# Mutations at the interface of an antibody Fv with Ycf3

A loop phenylalanine, met by both antibody chains, marked the site on Ycf3, a photosystem I assembly protein from Euphyllophyta. All structures and binding effects described here came from computation rather than measurement.

Target sequence: MSAQSEGNYAEALQNYYEAMRLEIDPYDRSYILYNIGLIHTSNGEHTKALEYYFRALERNPFLPQAFNNMAVICHYRGEQAIQQGDSEMAEAWFDQAAEYWKQAITLTPGNYIEAQNWLMITRRFE

Starting Fv: VH: QITLKESGPTLVKPTQTLTLTCTFSGFSLSTLGIMISWIRQPPGKALEWLALIGLNDFKFNNPSLKSRLTVTKDTSKNQVVLTMTNMDPVDTATYYCARSEGMRGFDYWGQGTLVTVSS VL: DIQMTQSPSSLSTSVGDRVTITCRASQGISNKLAWYQQKPGKAPKLLIYEASNLQSGVASRFSGSGSGTDFTFTISSLQPEDVATYFCQQLHGSPLTFGQGTKLEIK

A model of the two together, with the target as the first chain:
Amino acid sequence: MSAQSEGNYAEALQNYYEAMRLEIDPYDRSYILYNIGLIHTSNGEHTKALEYYFRALERNPFLPQAFNNMAVICHYRGEQAIQQGDSEMAEAWFDQAAEYWKQAITLTPGNYIEAQNWLMITRRFE
Amino acid sequence: QITLKESGPTLVKPTQTLTLTCTFSGFSLSTLGIMISWIRQPPGKALEWLALIGLNDFKFNNPSLKSRLTVTKDTSKNQVVLTMTNMDPVDTATYYCARSEGMRGFDYWGQGTLVTVSS
Amino acid sequence: DIQMTQSPSSLSTSVGDRVTITCRASQGISNKLAWYQQKPGKAPKLLIYEASNLQSGVASRFSGSGSGTDFTFTISSLQPEDVATYFCQQLHGSPLTFGQGTKLEIK
Repeated sequence: MSAQSEGNYAEALQNYYEAMRLEIDPYDRSYILYNIGLIHTSNGEHTKALEYYFRALERNPFLPQAFNNMAVICHYRGEQAIQQGDSEMAEAWFDQAAEYWKQAITLTPGNYIEAQNWLMITRRFE
Repeated sequence: QITLKESGPTLVKPTQTLTLTCTFSGFSLSTLGIMISWIRQPPGKALEWLALIGLNDFKFNNPSLKSRLTVTKDTSKNQVVLTMTNMDPVDTATYYCARSEGMRGFDYWGQGTLVTVSS
Repeated sequence: DIQMTQSPSSLSTSVGDRVTITCRASQGISNKLAWYQQKPGKAPKLLIYEASNLQSGVASRFSGSGSGTDFTFTISSLQPEDVATYFCQQLHGSPLTFGQGTKLEIK
């Protein structure tokens, strides 16, 4: 597999965008929106990724993987805020990550063990 | 030991608002993975899922009824409340509350309460 | 909405017979399917979850199989107390939806 094919996020986005434009069924649009979010996450476009995950969950809230991915983004932003010395911002991002991880765990109890451990260690389980 | 029970009016008039309370015991809605749904069954017809509520602010209504339904909880009282506005005779059904663990299915049900909507 | 279609709508058979009920989803739902038993005037009772897992306290003569769109519920040897209506339900997408039911009777 060539290195060029592995990094062609723009082409993948265009393919999903065209699929969504043609799709009428709201449930199928939820699946497409989620996958667009994944591509944006992989490309480091976190604000866009969160927007697409949120839109997917509005149509179908039974997507634990979307909640988990949103939590991972929020957690990353919290870590970045620590590196910038903004502890108040970091706590806000970590609180948001915790809420999204709780939602993922609620939908699939027994999954997301790493998230459960993080919630316990940081005392955000409540 | 796990129980759920529906309570509320059994007769309402068209256009009135229905309020039903689900009182449960033997588990907590503050437990990760536990959810309660409202489900109804018109006489002789299929079950219809209305809404669910779980930990924190996780709640979702059936889109076909979204503007008519409100679900709330009081975890200190072990209660979930369904409010359904603008009742119509087609809403005549037995209303159930039921528990689920994640998306595995409804493992405990209340006995149900028949709500008749009639002039 | 994901439509759940059961077959047959009713079934009459003898004690000891094998019973098979099918459920078809209008789109793929992975293994996110449950089966319920409902007797007249009673709430449904969960028998099978995630297509093939027997719920705790449910008799071993009940079983389920399938994935994707086609699912099967089986009673290996019908007992008199199994007279009921049986429903499938998908838990893959919103809204959650139920099959129309299969009424099971004894000849």

Binder residues carry the prefix HC (heavy chain) or LC (light chain), and unprefixed residues are the target's. Numbering is sequential along each chain, not by an antibody scheme.

Initially, HC L52, HC M103, LC S94 and LC L96 surrounded that phenylalanine, F62. The HC loops also lay against a helix spanning E99 to L107, while LC H92 reached Y27. Each round mutated the working design, meaning the best one so far.

## The helix face and CDR-H3

Round 1 changed L to Y at HC position 55, and the binding outlook was likely neutral. This CDR-H2 leucine had only grazed Q103 and T106, whereas tyrosine rested against K102. The new contact brought no evident advantage, and leucine stayed.

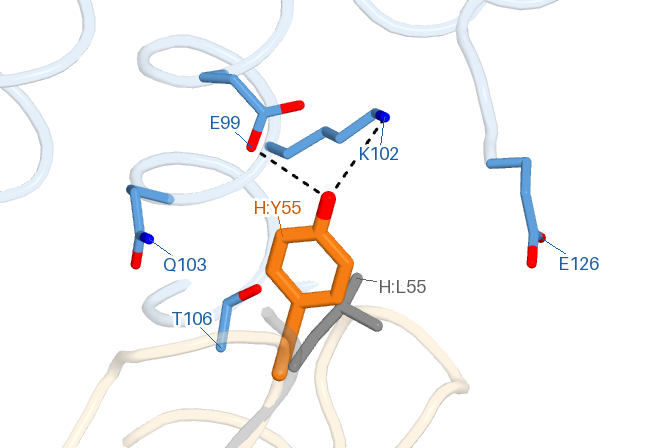
L to Y at HC position 55, with the old side chain gray, the new one orange, and target residues including K102, Q103 and T106 blue. These views use one predicted model apiece and draw its polar contacts as dashes; the text follows the consensus of the predictions, so the two can differ.

In round 2, M to E at HC position 103 with H to F at LC position 92 was predicted to be highly detrimental to binding. The CDR-H3 methionine had packed against F62 and L107, sharing a backbone hydrogen bond with the latter, and the CDR-L3 histidine had hydrogen-bonded to Y27. The variant could not be placed reliably and was dropped. A charge in a nonpolar patch and a ring unable to hydrogen-bond were both plausible causes.

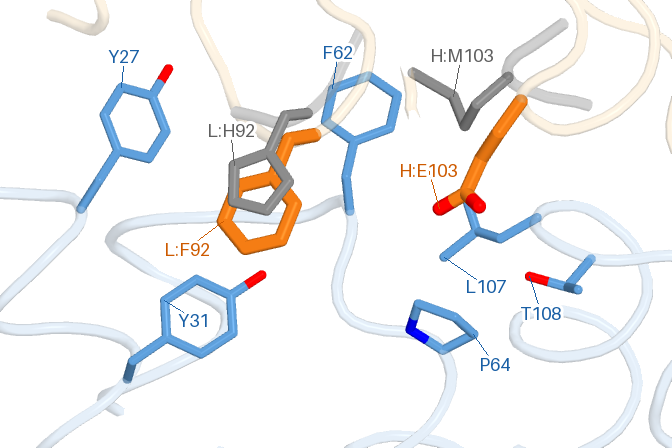
M to E at HC position 103 and H to F at LC position 92, with Y27, F62 and L107.

With G to S at HC position 102 and M to F at HC position 103, the round 3 binder was expected to bind far less tightly. The glycine had skimmed T106, L107 and P109, and no dependable binding geometry emerged after the mutations. Added bulk at either position may have crowded CDR-H3 against the helix end.

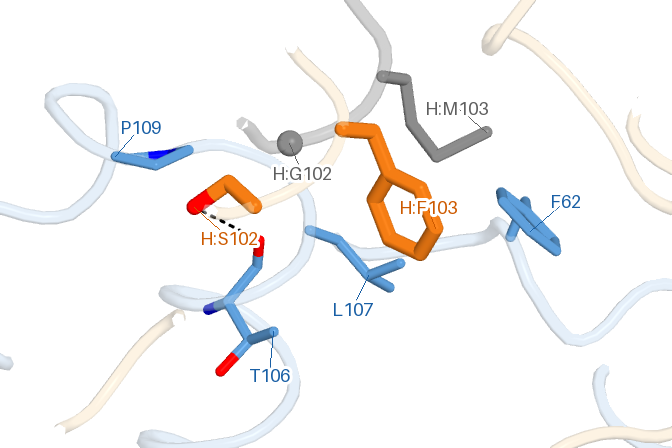
G to S at HC position 102 and M to F at HC position 103, with F62, L107 and P109.

## CDR-H2 and its neighboring loops

In round 4, N to S at HC position 56 and F to L at HC position 58, both within CDR-H2, were predicted to favor binding. Serine kept the hydrogen bond to E99 and added packing and a backbone hydrogen bond to Q103. Leucine retained contact with F67, Q103 and L107 and also reached T106.

Nearby, HC G33 gained a backbone hydrogen bond to T106 and HC M35 met L107, although HC L32 left F125. The smaller pair may have let the HC settle closer to the helix, and both entered the working design.

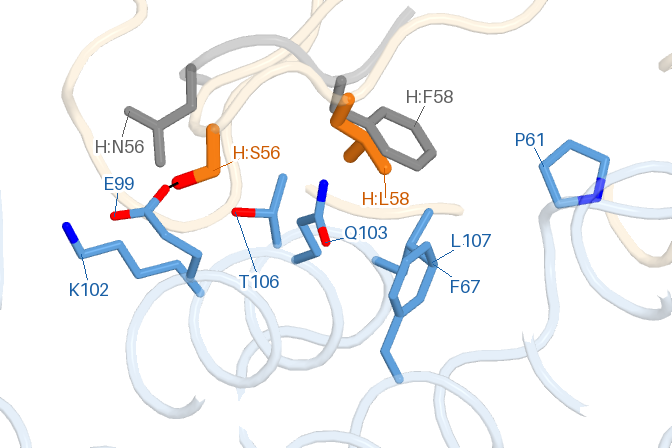
N to S at HC position 56 and F to L at HC position 58, with F67, E99, Q103 and T106.

For M to L at HC position 103, in round 5, the predicted outlook was neutral. Leucine reproduced the packing on F62 and L107 and the backbone hydrogen bond, suggesting that a similarly sized aliphatic chain could serve. Methionine was retained.

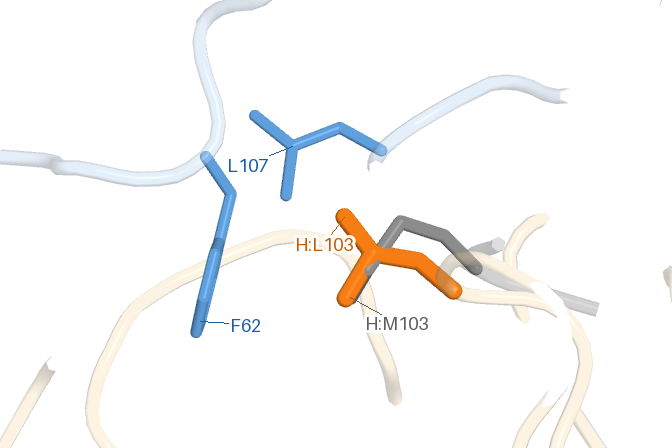
M to L at HC position 103, with F62 and L107.

Applied together in round 6, L to I at HC position 52, M to W at HC position 103 and G to K at LC position 93 were predicted to harm binding severely. Both HC residues had packed on F62, while the glycine lay lightly against Y27, N60 and F62. The variant's placement was uncertain. Tryptophan may have been too large, but its effect was not isolated.

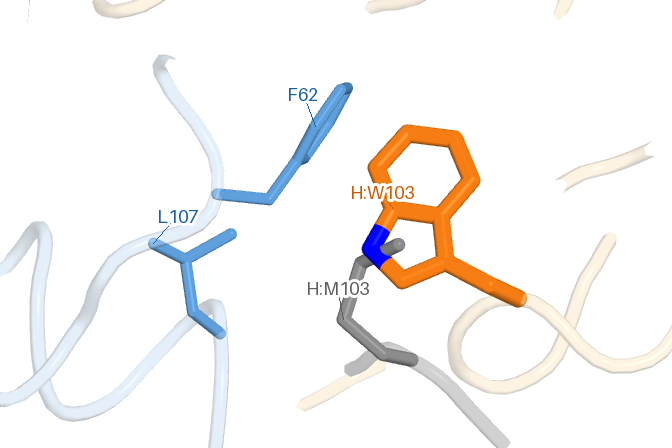
M to W at HC position 103, with F62 and L107.

With G to N at HC position 33, G to V at HC position 102 and S to L at LC position 94, round 7 was expected to give much weaker binding. HC G33 had bonded to T106, and HC G102 had brushed the helix end. LC S94 had packed on P61 and F62, its backbone bonding to Y27 and N60. No trustworthy complex resulted, perhaps because larger residues obstructed these close approaches.

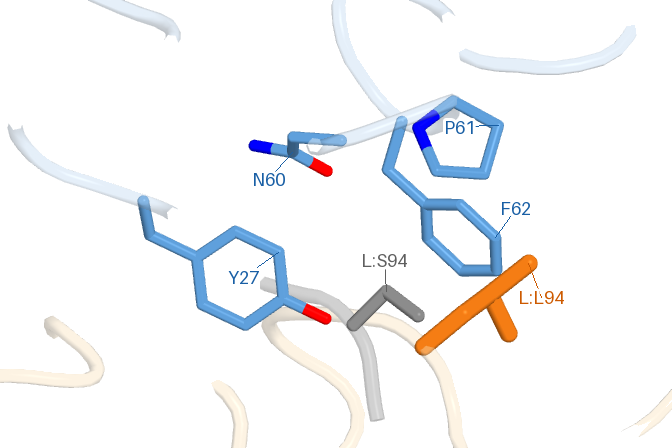
S to L at LC position 94, with Y27, N60, P61 and F62.

In round 8, L to P at HC position 55 favored binding in the prediction and was carried forward. Leucine, which by then leaned on K102, gave way to a proline against T106. Proline restricts backbone motion, so it may have held CDR-H2 in a shape suited to the helix.

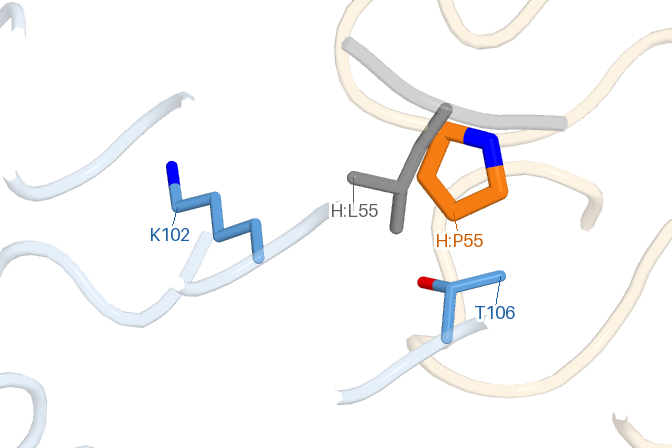
L to P at HC position 55, with K102 and T106.

## Across the helix and the F62 loop

Round 9 combined L to Y at HC position 32, F to R at HC position 60 and L to I at LC position 96, and the predicted outlook was strongly negative. Tyrosine kept K102 but traded packing on I105 for a hydrogen bond to the E126 backbone. Arginine held P61 and F62 but lost F67, and isoleucine stayed on F62.

Although the LC H92 backbone gained a bond to N60, HC S56 lost its backbone bond to Q103, and HC L58 left F67 and Q103. The new polar contacts apparently could not offset a loosened CDR-H2.

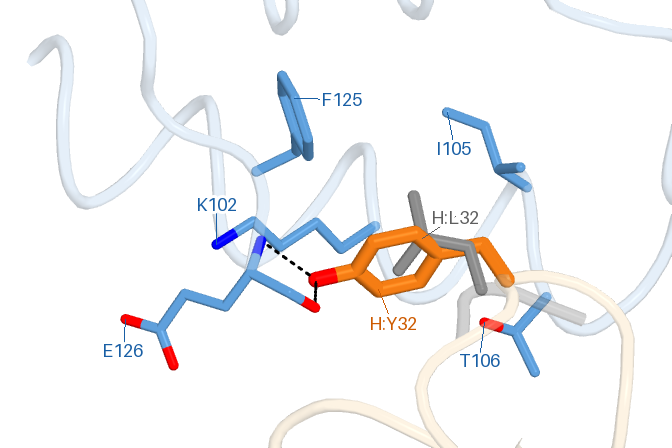
L to Y at HC position 32, with K102, I105 and E126.

In round 10, P to G at HC position 55 with L to V at LC position 96 was predicted to be detrimental. Valine still met F62, but glycine made no lasting contact in place of proline's with T106. The HC G33 bond to T106 and HC F60 packing on F62 disappeared, and HC D57 approached the similarly negative E99. A more flexible CDR-H2, or less bulk beside F62, could have shifted the fit.

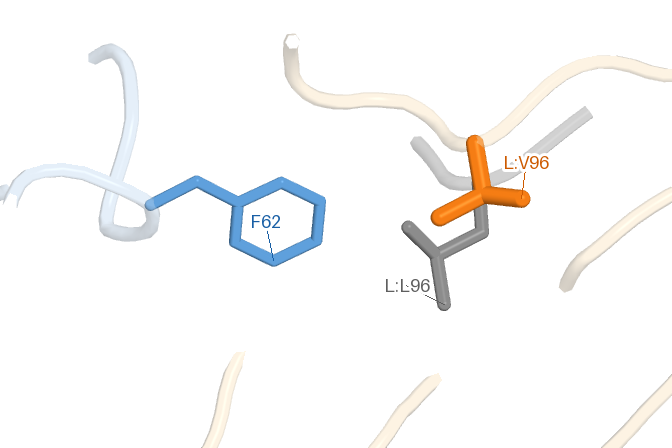
L to V at LC position 96, with F62.

With S to A at HC position 56, L to F at HC position 58 and S to N at LC position 94, the round 11 binder was expected to bind about as tightly. Alanine gave up the bonds to E99 and Q103, and phenylalanine stayed on the helix but lost F67. HC M35, HC W49 and HC P55 lost packing on L107, F62 and T106, respectively. New backbone hydrogen bonds, from LC N94 to Y27 and LC H92 to N60, may have compensated. The working design was unchanged.

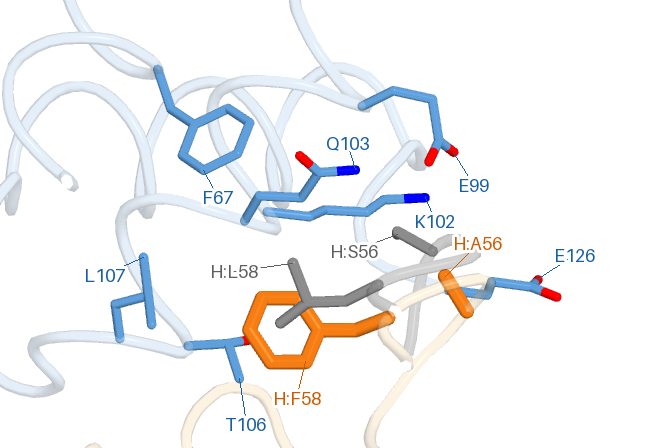
S to A at HC position 56 and L to F at HC position 58, with F67, E99 and Q103.

In round 12, I to P at HC position 34, L to N at HC position 52 and F to V at HC position 60 were computed to disfavor binding. Proline lost a faint contact with T106, asparagine grazed F62 as leucine had, and valine kept P61 and F62 without F67. HC S56 exchanged its bond to E99 and its backbone bond to Q103 for a side-chain bond to Q103. HC L58 left T106 and HC D57 again neared E99, suggesting a displaced CDR-H2 and some charge repulsion.

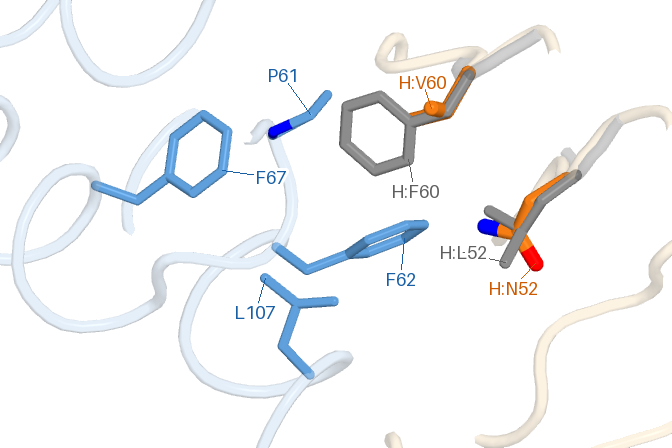
L to N at HC position 52 and F to V at HC position 60, with P61, F62 and F67.

Round 13 paired G to L at HC position 102 with G to Y at LC position 93, and the computed outlook was strongly negative. Where the glycines had made only glancing contacts, leucine packed on P109 and tyrosine on Y27. However, HC M103 lost its backbone bond with L107, HC M35 left L107, and HC W49 left F62. The added bulk seemed to win peripheral contacts at the expense of central ones.

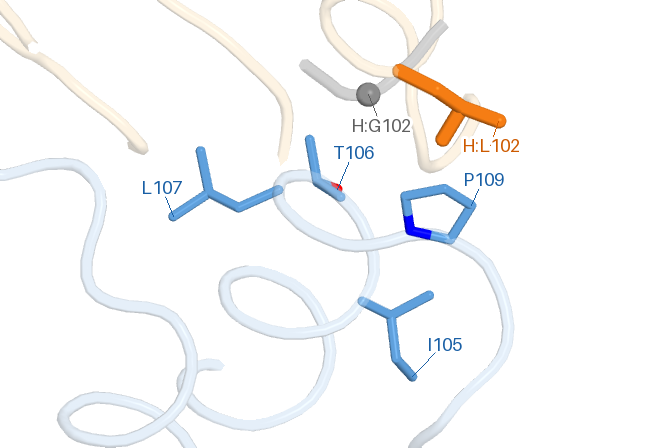
G to L at HC position 102, with T106, L107 and P109.

Applied in round 14, F to V at HC position 60, H to Y at LC position 92 and L to W at LC position 96 were predicted to benefit binding. Valine again kept P61 and F62 while losing F67. Tyrosine, like histidine by this stage, only brushed N60 and F62, and tryptophan took over the packing on F62.

HC S56 gained a bond to the E99 backbone, and HC M103 reached P64. Redistributing bulk around F62 may have improved the fit, though no single mutation could be credited. All three joined the working design.

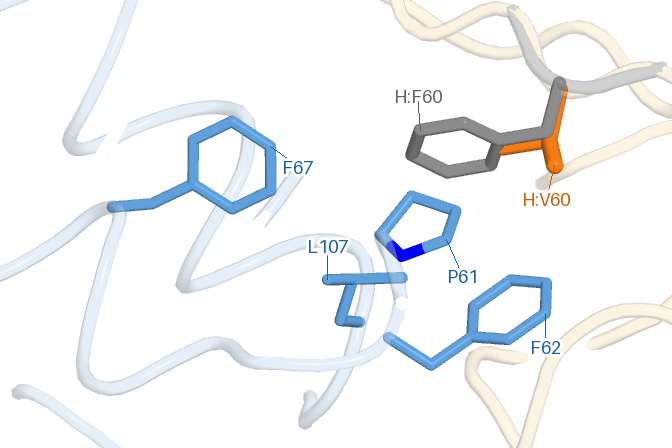
F to V at HC position 60, with P61, F62 and F67.

## CDR-H1 beside T106

With G to K at HC position 33, Y to F at LC position 92 and S to K at LC position 94, the round 15 binder was expected to bind far less tightly. The tyrosine had made little contact, but the glycine and serine backbones had bonded to T106 and Y27, respectively. The variant found no reliable orientation, possibly because long, charged lysines fitted poorly at such close quarters.

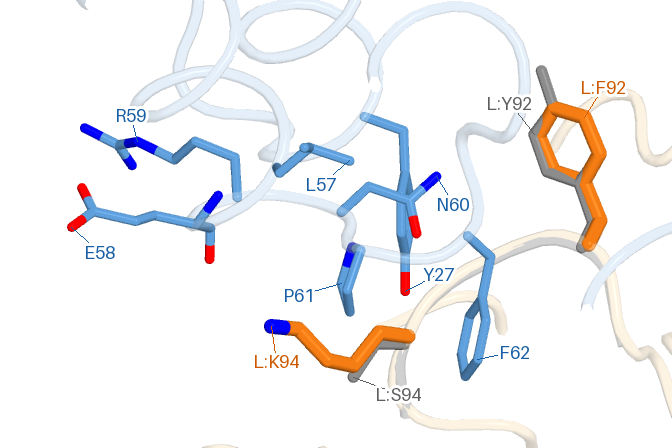
Y to F at LC position 92 and S to K at LC position 94, laid onto the earlier design's pose, with Y27, N60 and F62.

In round 16, G to L at HC position 33, within CDR-H1, was predicted to disfavor binding. Leucine reached P109, but the backbone hydrogen bond to T106 was lost. This lone mutation suggested that a side chain here kept the loop from approaching the helix.

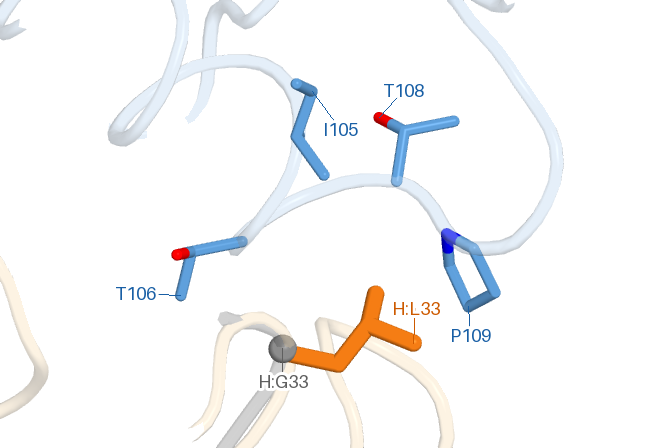
G to L at HC position 33, with I105, T106 and P109.

Round 17 changed G to V at HC position 33 and V to F at HC position 60, and the predicted outlook was negative. The new valine packed on I105 and P109 instead of bonding to T106, while phenylalanine kept P61 and F62. HC R104 gained contact with P109, but HC S56 lost its bond to the E99 backbone. The pattern echoed round 16, although either mutation could have contributed.

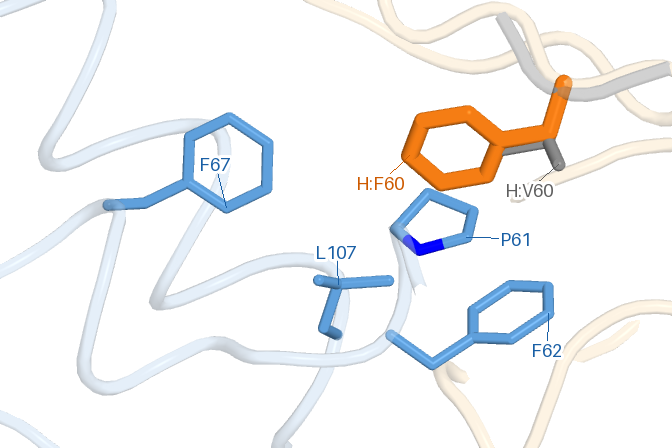
V to F at HC position 60, with P61, F62 and F67.

## The interface as a whole

The round 14 design was the best overall. It was predicted to bind far better than the starting Fv, with moderate confidence in its modelled interface. It carried the new residues HC P55, HC S56, HC L58, HC V60, LC Y92 and LC W96.

Final Fv: VH: QITLKESGPTLVKPTQTLTLTCTFSGFSLSTLGIMISWIRQPPGKALEWLALIGPSDLKVNNPSLKSRLTVTKDTSKNQVVLTMTNMDPVDTATYYCARSEGMRGFDYWGQGTLVTVSS VL: DIQMTQSPSSLSTSVGDRVTITCRASQGISNKLAWYQQKPGKAPKLLIYEASNLQSGVASRFSGSGSGTDFTFTISSLQPEDVATYFCQQLYGSPWTFGQGTKLEIK

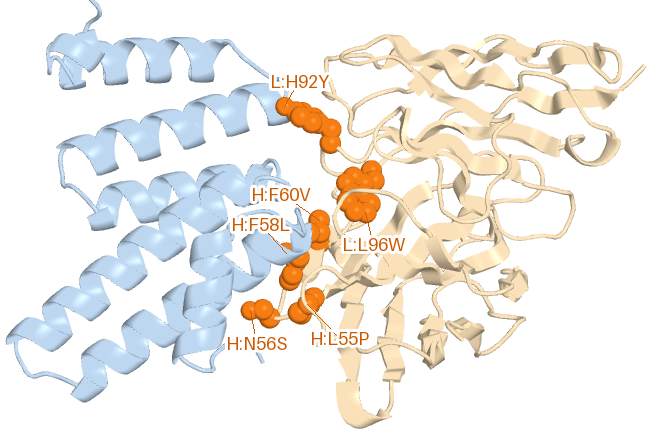
The final complex, with the target pale blue, the binder pale orange and side chains that differ from the start as orange spheres.

The predictions favored a largely nonpolar enclosure for F62, built from HC W49, HC L52, HC V60, HC M103 and LC W96 and edged by the small LC S94. HC position 103 suited methionine or leucine, bridging F62 and L107 while its backbone bonded to L107. At the rim, LC I2, LC Q27 and LC S94 met Y27, and LC Q27 bonded to D25.

Along the helix, they favored compact residues: glycine at HC position 33 and proline at HC position 55 against T106, with serine at HC position 56 bonding to E99 and Q103. HC L32, HC M35 and HC L58 supplied aliphatic packing.

They disfavored replacing HC G33 and, on the evidence of combined mutations only, enlarging HC G102 or LC G93, placing a charged or aromatic residue at HC position 103, or putting leucine or lysine at LC position 94. Variants that brought HC D57 near E99 also fared worse. Extra packing on P109 never made up, in predicted binding, for a lost backbone hydrogen bond to T106 or L107.